# Editing a nanobody against ferric uptake regulation protein

The target is ferric uptake regulation protein: MINFIEILKEHKIAPSLQRIKILEYLHNYKTHPTADMIYKALIDEIPTLSKTTVYNTLKTFVEKGILAELSLFENEVRYEYNTEPHIHFKCVNCGKIFDISASYECLKNKDVDGHKVLEHHINLKGICKNCRKKER

The starting nanobody, numbered sequentially along its chain, is: QVQLQESGGGLVQAGGSLRLSCAASGSIPDNYLVGWYRQAPGKQRELVAAIDSDGLTLYANSVKGRFTISRDNAANTVYLQMNSLKPEDTAVYYCNVFEWDEDDDEDEYWGQGTQVTVSS

Predicted structure:
């Protein structure tokens, strides 16, 4: 069992149970949720949970380095626990975001046209394999 | 400063019940998390159940449906009701209080532990 209390303590975050439940959700579900999705997933278990608490908790987790904030696609902010560099794929049919393990050699470039590169982000849009299976 | 006194441990047959108590001395702050942890011989200490200042609870999967954590704020006491006990529940059980203020200044306190032994 993962000790979420210790994870929060290591990042200097007081371990309220609402914060623990939010972190557990993101650790267990790799669906790249929005704040609203997290709220809806937890409100039945935590009837006193507010959207403001979810938003502020996620902001704190990003500021303290537990989560990455994904503003990679128009119109919404997503969150993920995994901070390793990887490629994101968004299905334009179902809206799901997938992690892609493809190797792109340009991700290793530290210099481009004389510019020092600090970060790489690769975002793909298309139709996911499940949505492609809608074929008759 | 908070001091913790656990009680209620002992020897019980499988299928039996015990109720652990963790009584706190001193003032309890507005923000806290009280946890029951257990440590079996040769194993790492693990969280069993927790309850926070809002009354929200958390349980380890191995004890869900059998254990219930509750609190009595007037007595400054947290309880762990342990039903349907199994030999694998045999361990020393520790009460833990973690507290913080608005600036996330944190203090942590541990009890001495109470032995729970479940015989087959």

All structures, and all verdicts on whether an edit helps binding, are computed rather than measured.

## Design 1

Changing binder alanine 50 to leucine, leucine 56 to lysine and aspartate 104 to methionine produces far looser predicted binding than the parent sequence. Leu56 originally rests against target Leu17, Gln18 and Ile46, while Ala50 and Asp104 only graze the target. No reliable pose emerges afterward. A charge in that largely nonpolar patch is a plausible culprit, though the edits cannot be separated.

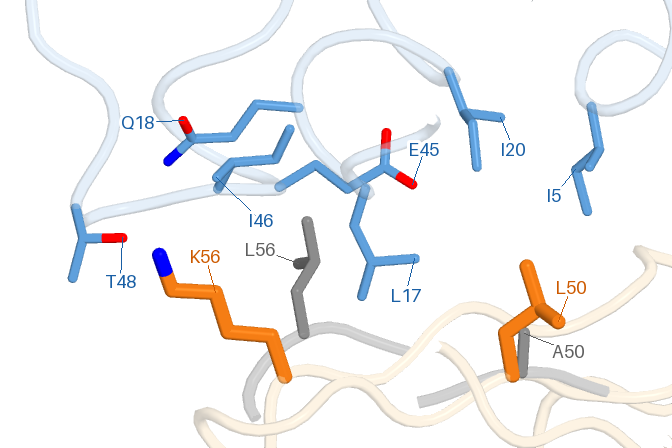
Leucine 56 to lysine and alanine 50 to leucine, with old side chains gray, new ones orange, and target residues, including Leu17 and Ile46, blue. Throughout, dashed lines are the polar contacts of just the one model drawn; some don't hold up in repeat predictions, and the text doesn't count them.

## Design 2

Swapping binder aspartate 54 to histidine and leucine 56 to phenylalanine is expected to leave a weaker binder. Asp54 only brushes target Gln18, so suspicion falls on position 56, where a rigid ring may fit less well than leucine. The new placement is too uncertain to confirm this.

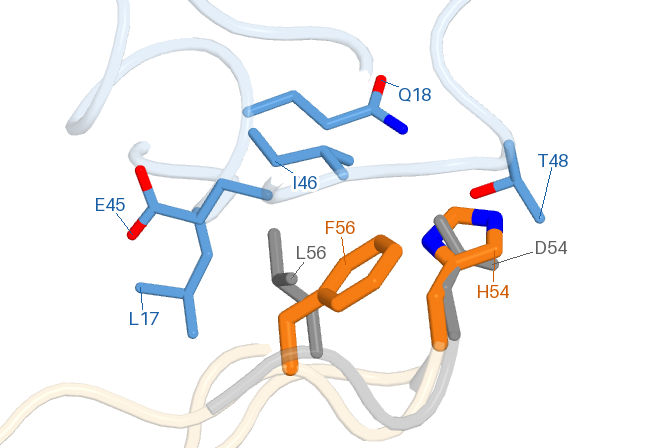
Leucine 56 to phenylalanine and aspartate 54 to histidine near target Leu17, Gln18 and Ile46.

## Design 3

For binder leucine 56 to serine and leucine 58 to glutamine, the prediction flags a possible large affinity loss. Both leucines lie against target Leu17, and their polar replacements yield no trustworthy complex, presumably because that hydrophobic cover is gone.

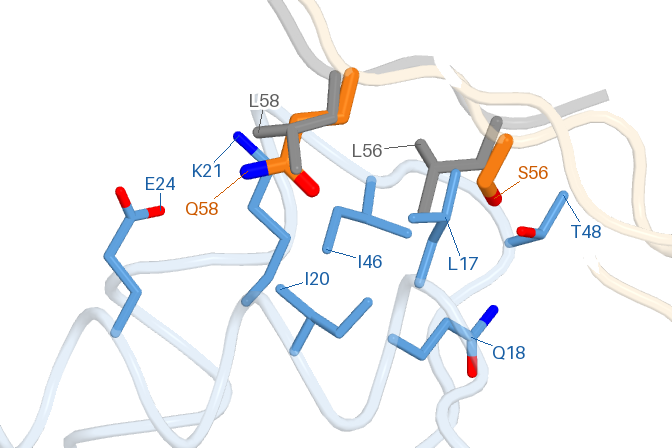
Leucine 56 to serine and leucine 58 to glutamine near target Leu17, Lys21 and Ile46.

## Design 4

Binder aspartate 104 to glutamate, compared with the parent sequence, produces roughly equivalent predicted binding. Aspartate skims target Ala14, whereas glutamate, a methylene longer, forms a salt bridge with target Arg19. The cost of desolvating and ordering the pair may cancel its benefit. The edit is not kept.

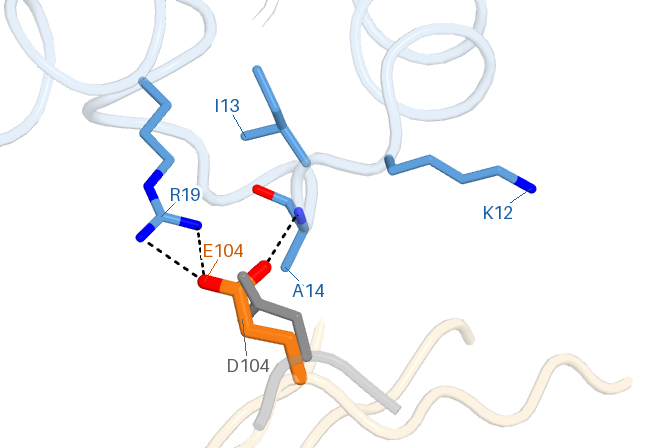
Aspartate 104 to glutamate near target Ala14 and Arg19.

## Design 5

Swapping binder proline 29 to serine is predicted to leave an about equally good binder. Neither residue makes lasting contact with the target from this CDR1 position, and the parent sequence stands.

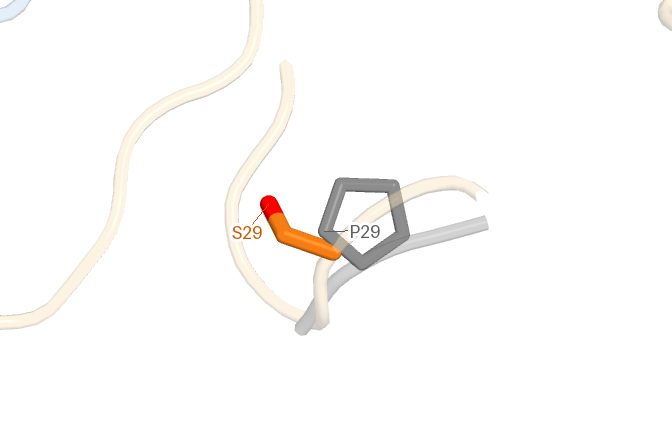
Proline 29 to serine, with no target residue close enough to draw.

## Design 6

With binder leucine 58 to isoleucine, tryptophan 100 to tyrosine and aspartate 104 to isoleucine, the calculation signals a possible affinity loss. In the parent sequence, Leu58 meets target Leu17 and Trp100 lies across target Ala14, Pro15 and Ser16. A smaller ring might cover that loop poorly, but with combined edits and no dependable pose, the cause stays open.

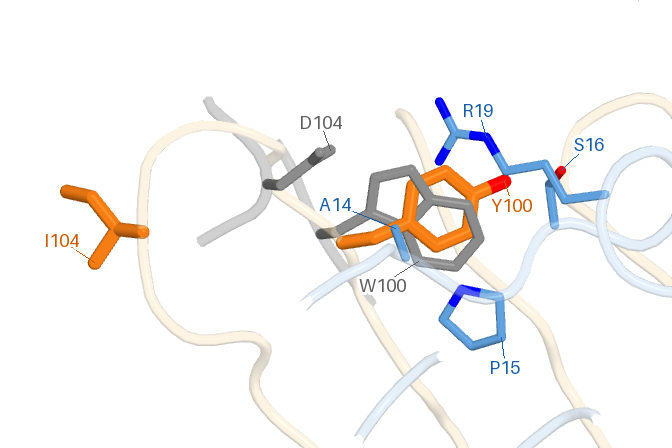
Tryptophan 100 to tyrosine and aspartate 104 to isoleucine near target Ala14, Pro15 and Arg19.

## Design 7

Binder alanine 50 to tyrosine and tryptophan 100 to phenylalanine give looser modelled binding than the parent sequence. The complex is poorly defined. Tyrosine could crowd target Leu17, which alanine just reaches, or phenylalanine could sacrifice some of the indole's packing around target Pro15.

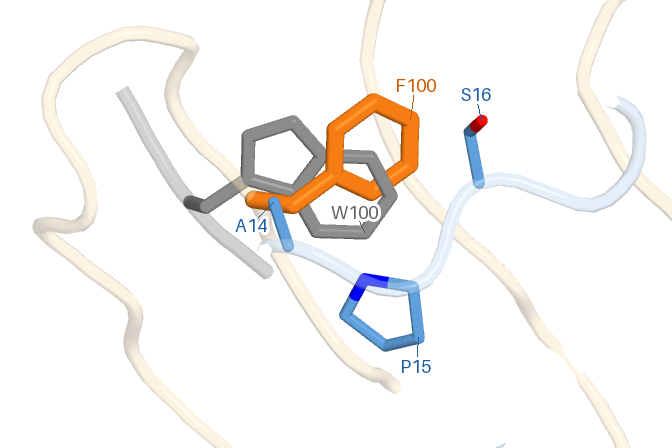
Tryptophan 100 to phenylalanine near target Ala14, Pro15 and Ser16.

## Design 8

Swapping binder alanine 50 to isoleucine, leucine 58 to methionine and tryptophan 100 to asparagine is predicted to weaken the binder. These edits reshape the surface facing target Leu17 and remove the ring over target Pro15. Either could matter, and no credible pose distinguishes them.

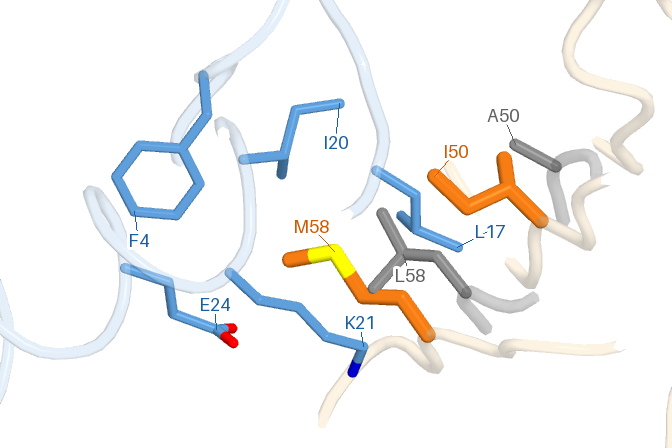
Leucine 58 to methionine and alanine 50 to isoleucine near target Leu17, Ile20 and Lys21.

## Design 9

Binder leucine 56 to tryptophan, made alone, registers as a possible loss of computed affinity. Leucine's fit against target Leu17, Gln18 and Ile46 gives way to an uncertain placement. Hydrophobicity alone seems insufficient here, and the indole is probably too bulky. The starting nanobody remains the parent sequence.

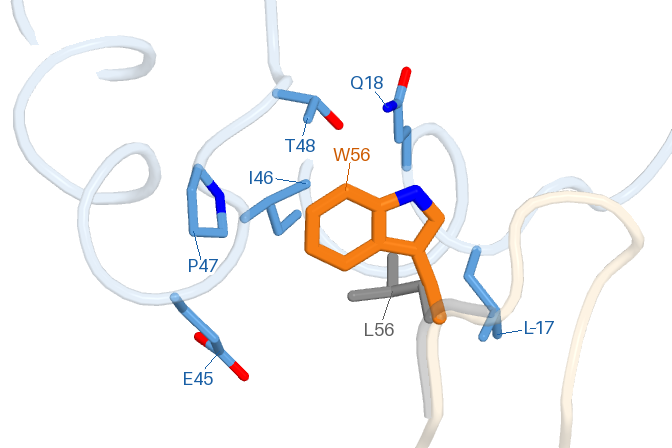
Leucine 56 to tryptophan near target Leu17, Gln18 and Ile46.

## Design 10

Binder glutamate 106 to valine produces tighter predicted binding than the parent sequence. Glutamate hardly engages target Lys12, Ile13 and Ala14, whereas valine settles onto Ala14. Binder Phe98 also gains contact with target Ile5, and binder Asp104 now meets target Ala14 and forms a salt bridge with Arg19. A compact nonpolar group probably suits alanine's methyl better than a carboxylate does, helping CDR3 seat itself. This edit is carried forward.

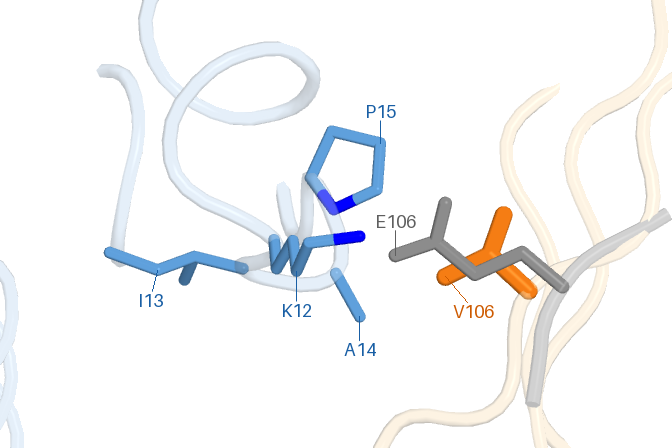
Glutamate 106 to valine near target Lys12, Ile13 and Ala14.

## Design 11

Swapping binder leucine 33 to glycine, leucine 56 to tyrosine and tryptophan 100 to glutamine is expected to leave a much weaker binder. Leu33 had spanned target Ile5, Pro15 and Leu17, with Leu56 against target Ile46 and Trp100 over the Pro15 loop. No convincing pose survives, plausibly because so much nonpolar packing is disturbed at once. The edits are dropped.

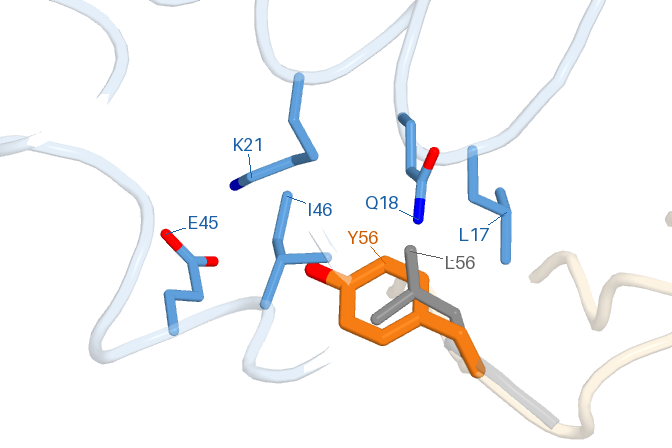
Leucine 56 to tyrosine near target Leu17, Gln18 and Ile46.

## Design 12

For binder glutamate 102 to serine and aspartate 105 to asparagine, the prediction suggests little change in affinity. Neither position holds onto the target before or after, so these charges appear dispensable. The parent sequence stays.

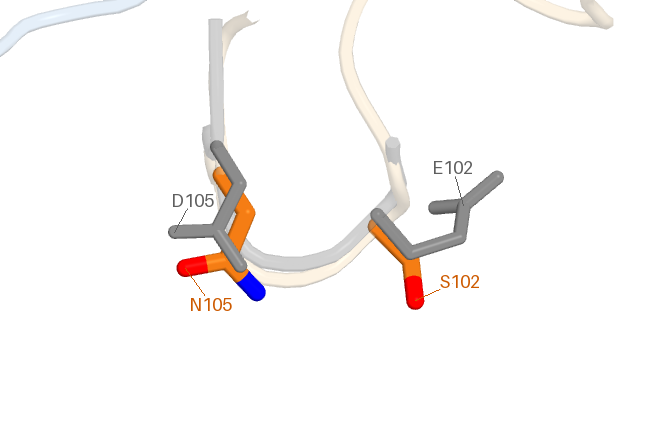
Glutamate 102 to serine and aspartate 105 to asparagine, with no target residue close enough to draw.

## Design 13

Binder phenylalanine 98 to aspartate, valine 106 to phenylalanine and aspartate 107 to glutamate give modelled binding comparable to the parent sequence. Position 98 loses target Ile5 but keeps Lys9 and Pro15, adding a salt bridge to the lysine. Phe106 extends beyond target Ala14 to Lys9, Lys12 and Ile13, while binder position 107 remains uninvolved. Gains and losses may balance, and none of the edits is retained.

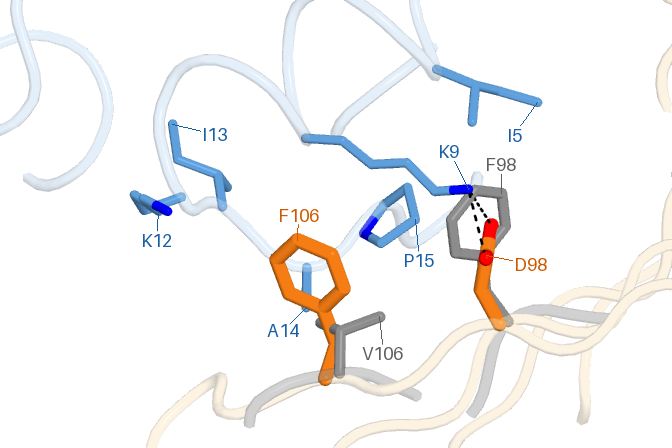
Phenylalanine 98 to aspartate and valine 106 to phenylalanine near target Lys9, Ala14 and Pro15.

## Design 14

Swapping binder leucine 33 to isoleucine, leucine 58 to phenylalanine and glutamate 108 to isoleucine is predicted to leave a far weaker binder. The nanobody shifts: positions 33 and 58 both lose target Leu17, with Ile33 merely brushing target Ile5 and Pro15, and Phe58 grazing target Met1. Glu108's salt bridge to target Lys9 disappears, and binder Val106 leaves target Ala14. Altered shape and lost charge pairing could both contribute. The parent sequence is unchanged.

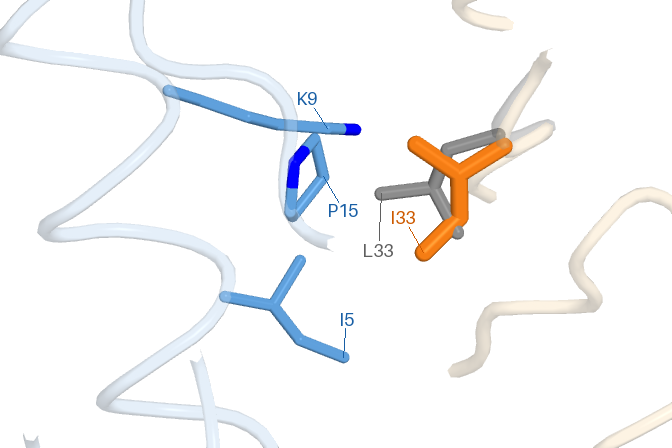
Leucine 33 to isoleucine near target Ile5, Lys9 and Pro15, with the old binder laid onto the new pose.

## Design 15

On binder valine 34 to isoleucine and phenylalanine 98 to asparagine, the prediction flags a possible affinity gain. Asn98 gives up target Ile5, stays against Pro15 and hydrogen bonds to Lys9. Binder Asp104 gains a hydrogen bond to the target Ala14 backbone, although binder Leu33 loses target Pro15 and binder Glu108 approaches the like-charged target Glu6. The new hydrogen bonds may outweigh those costs, but position 34, off the interface throughout, could help indirectly. Both edits are carried forward.

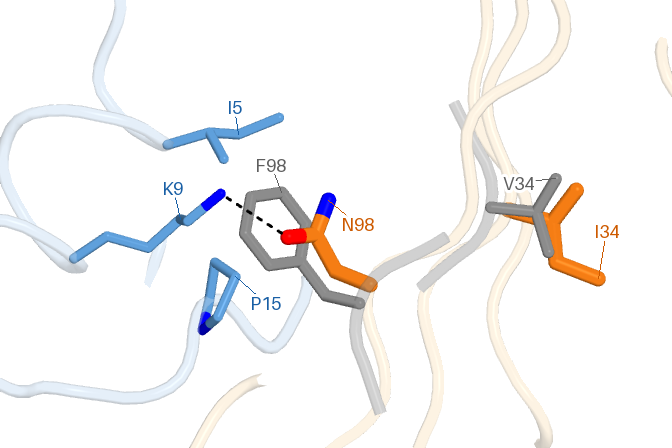
Phenylalanine 98 to asparagine and valine 34 to isoleucine, with target Ile5, Lys9 and Pro15.

## Design 16

Binder isoleucine 51 to asparagine, leucine 56 to isoleucine and aspartate 104 to glutamate produce tighter predicted binding than the parent sequence. Ile56 keeps target Leu17 and Ile46 and recovers Gln18, which leucine had ceased to contact. Glu104 preserves aspartate's interactions with target Ala14 and Arg19, and position 51 still only skims target Leu17. Binder Leu33 regains target Pro15, framework Tyr37 and Arg45 reach target Ile2, and binder Trp100 releases target Ser16. Broader packing may explain the gain, though no single edit can claim it. All are kept.

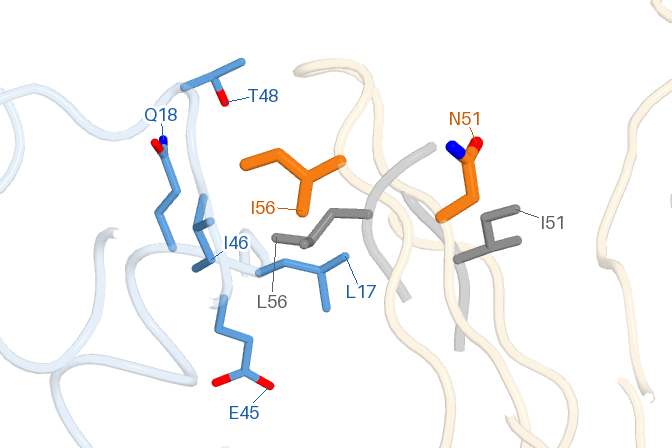
Leucine 56 to isoleucine and isoleucine 51 to asparagine near target Leu17, Gln18 and Ile46.

## What the predictions favor

Design 16 is the best overall, predicted to bind far better than the start, with moderate confidence in its interface. It carries Ile34, Asn51, Ile56, Asn98, Glu104 and Val106.

Its sequence is: QVQLQESGGGLVQAGGSLRLSCAASGSIPDNYLIGWYRQAPGKQRELVAANDSDGITLYANSVKGRFTISRDNAANTVYLQMNSLKPEDTAVYYCNVNEWDEDEDVDEYWGQGTQVTVSS

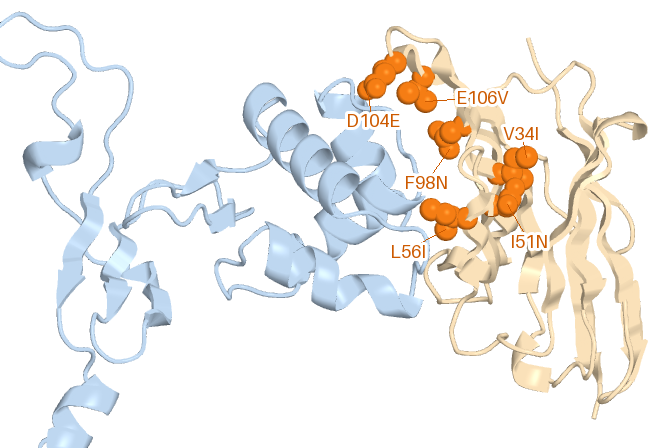
The whole final complex, with the target pale blue, the binder pale orange and side chains that differ from the start as orange spheres.

The predictions favor an aliphatic cradle around target Leu17, built from binder Leu33, Ala50, Ile56 and Leu58, with binder Asp52 hydrogen bonding to the Leu17 backbone. Over target Ala14 and Pro15, they favor tryptophan at binder position 100 and a nonpolar residue such as valine at 106. Polar partners border this core: binder Asn98 and Glu108 engage target Lys9, and an acidic residue at 104 pairs with target Arg19.

They disfavor tryptophan at binder position 56 and glutamate at 106, the clearest lessons from single edits. Other aromatic or polar residues at 56, larger residues at 50, and replacements of Leu33, Leu58, Trp100 or Glu108 also look best avoided, although that evidence comes only from combined edits.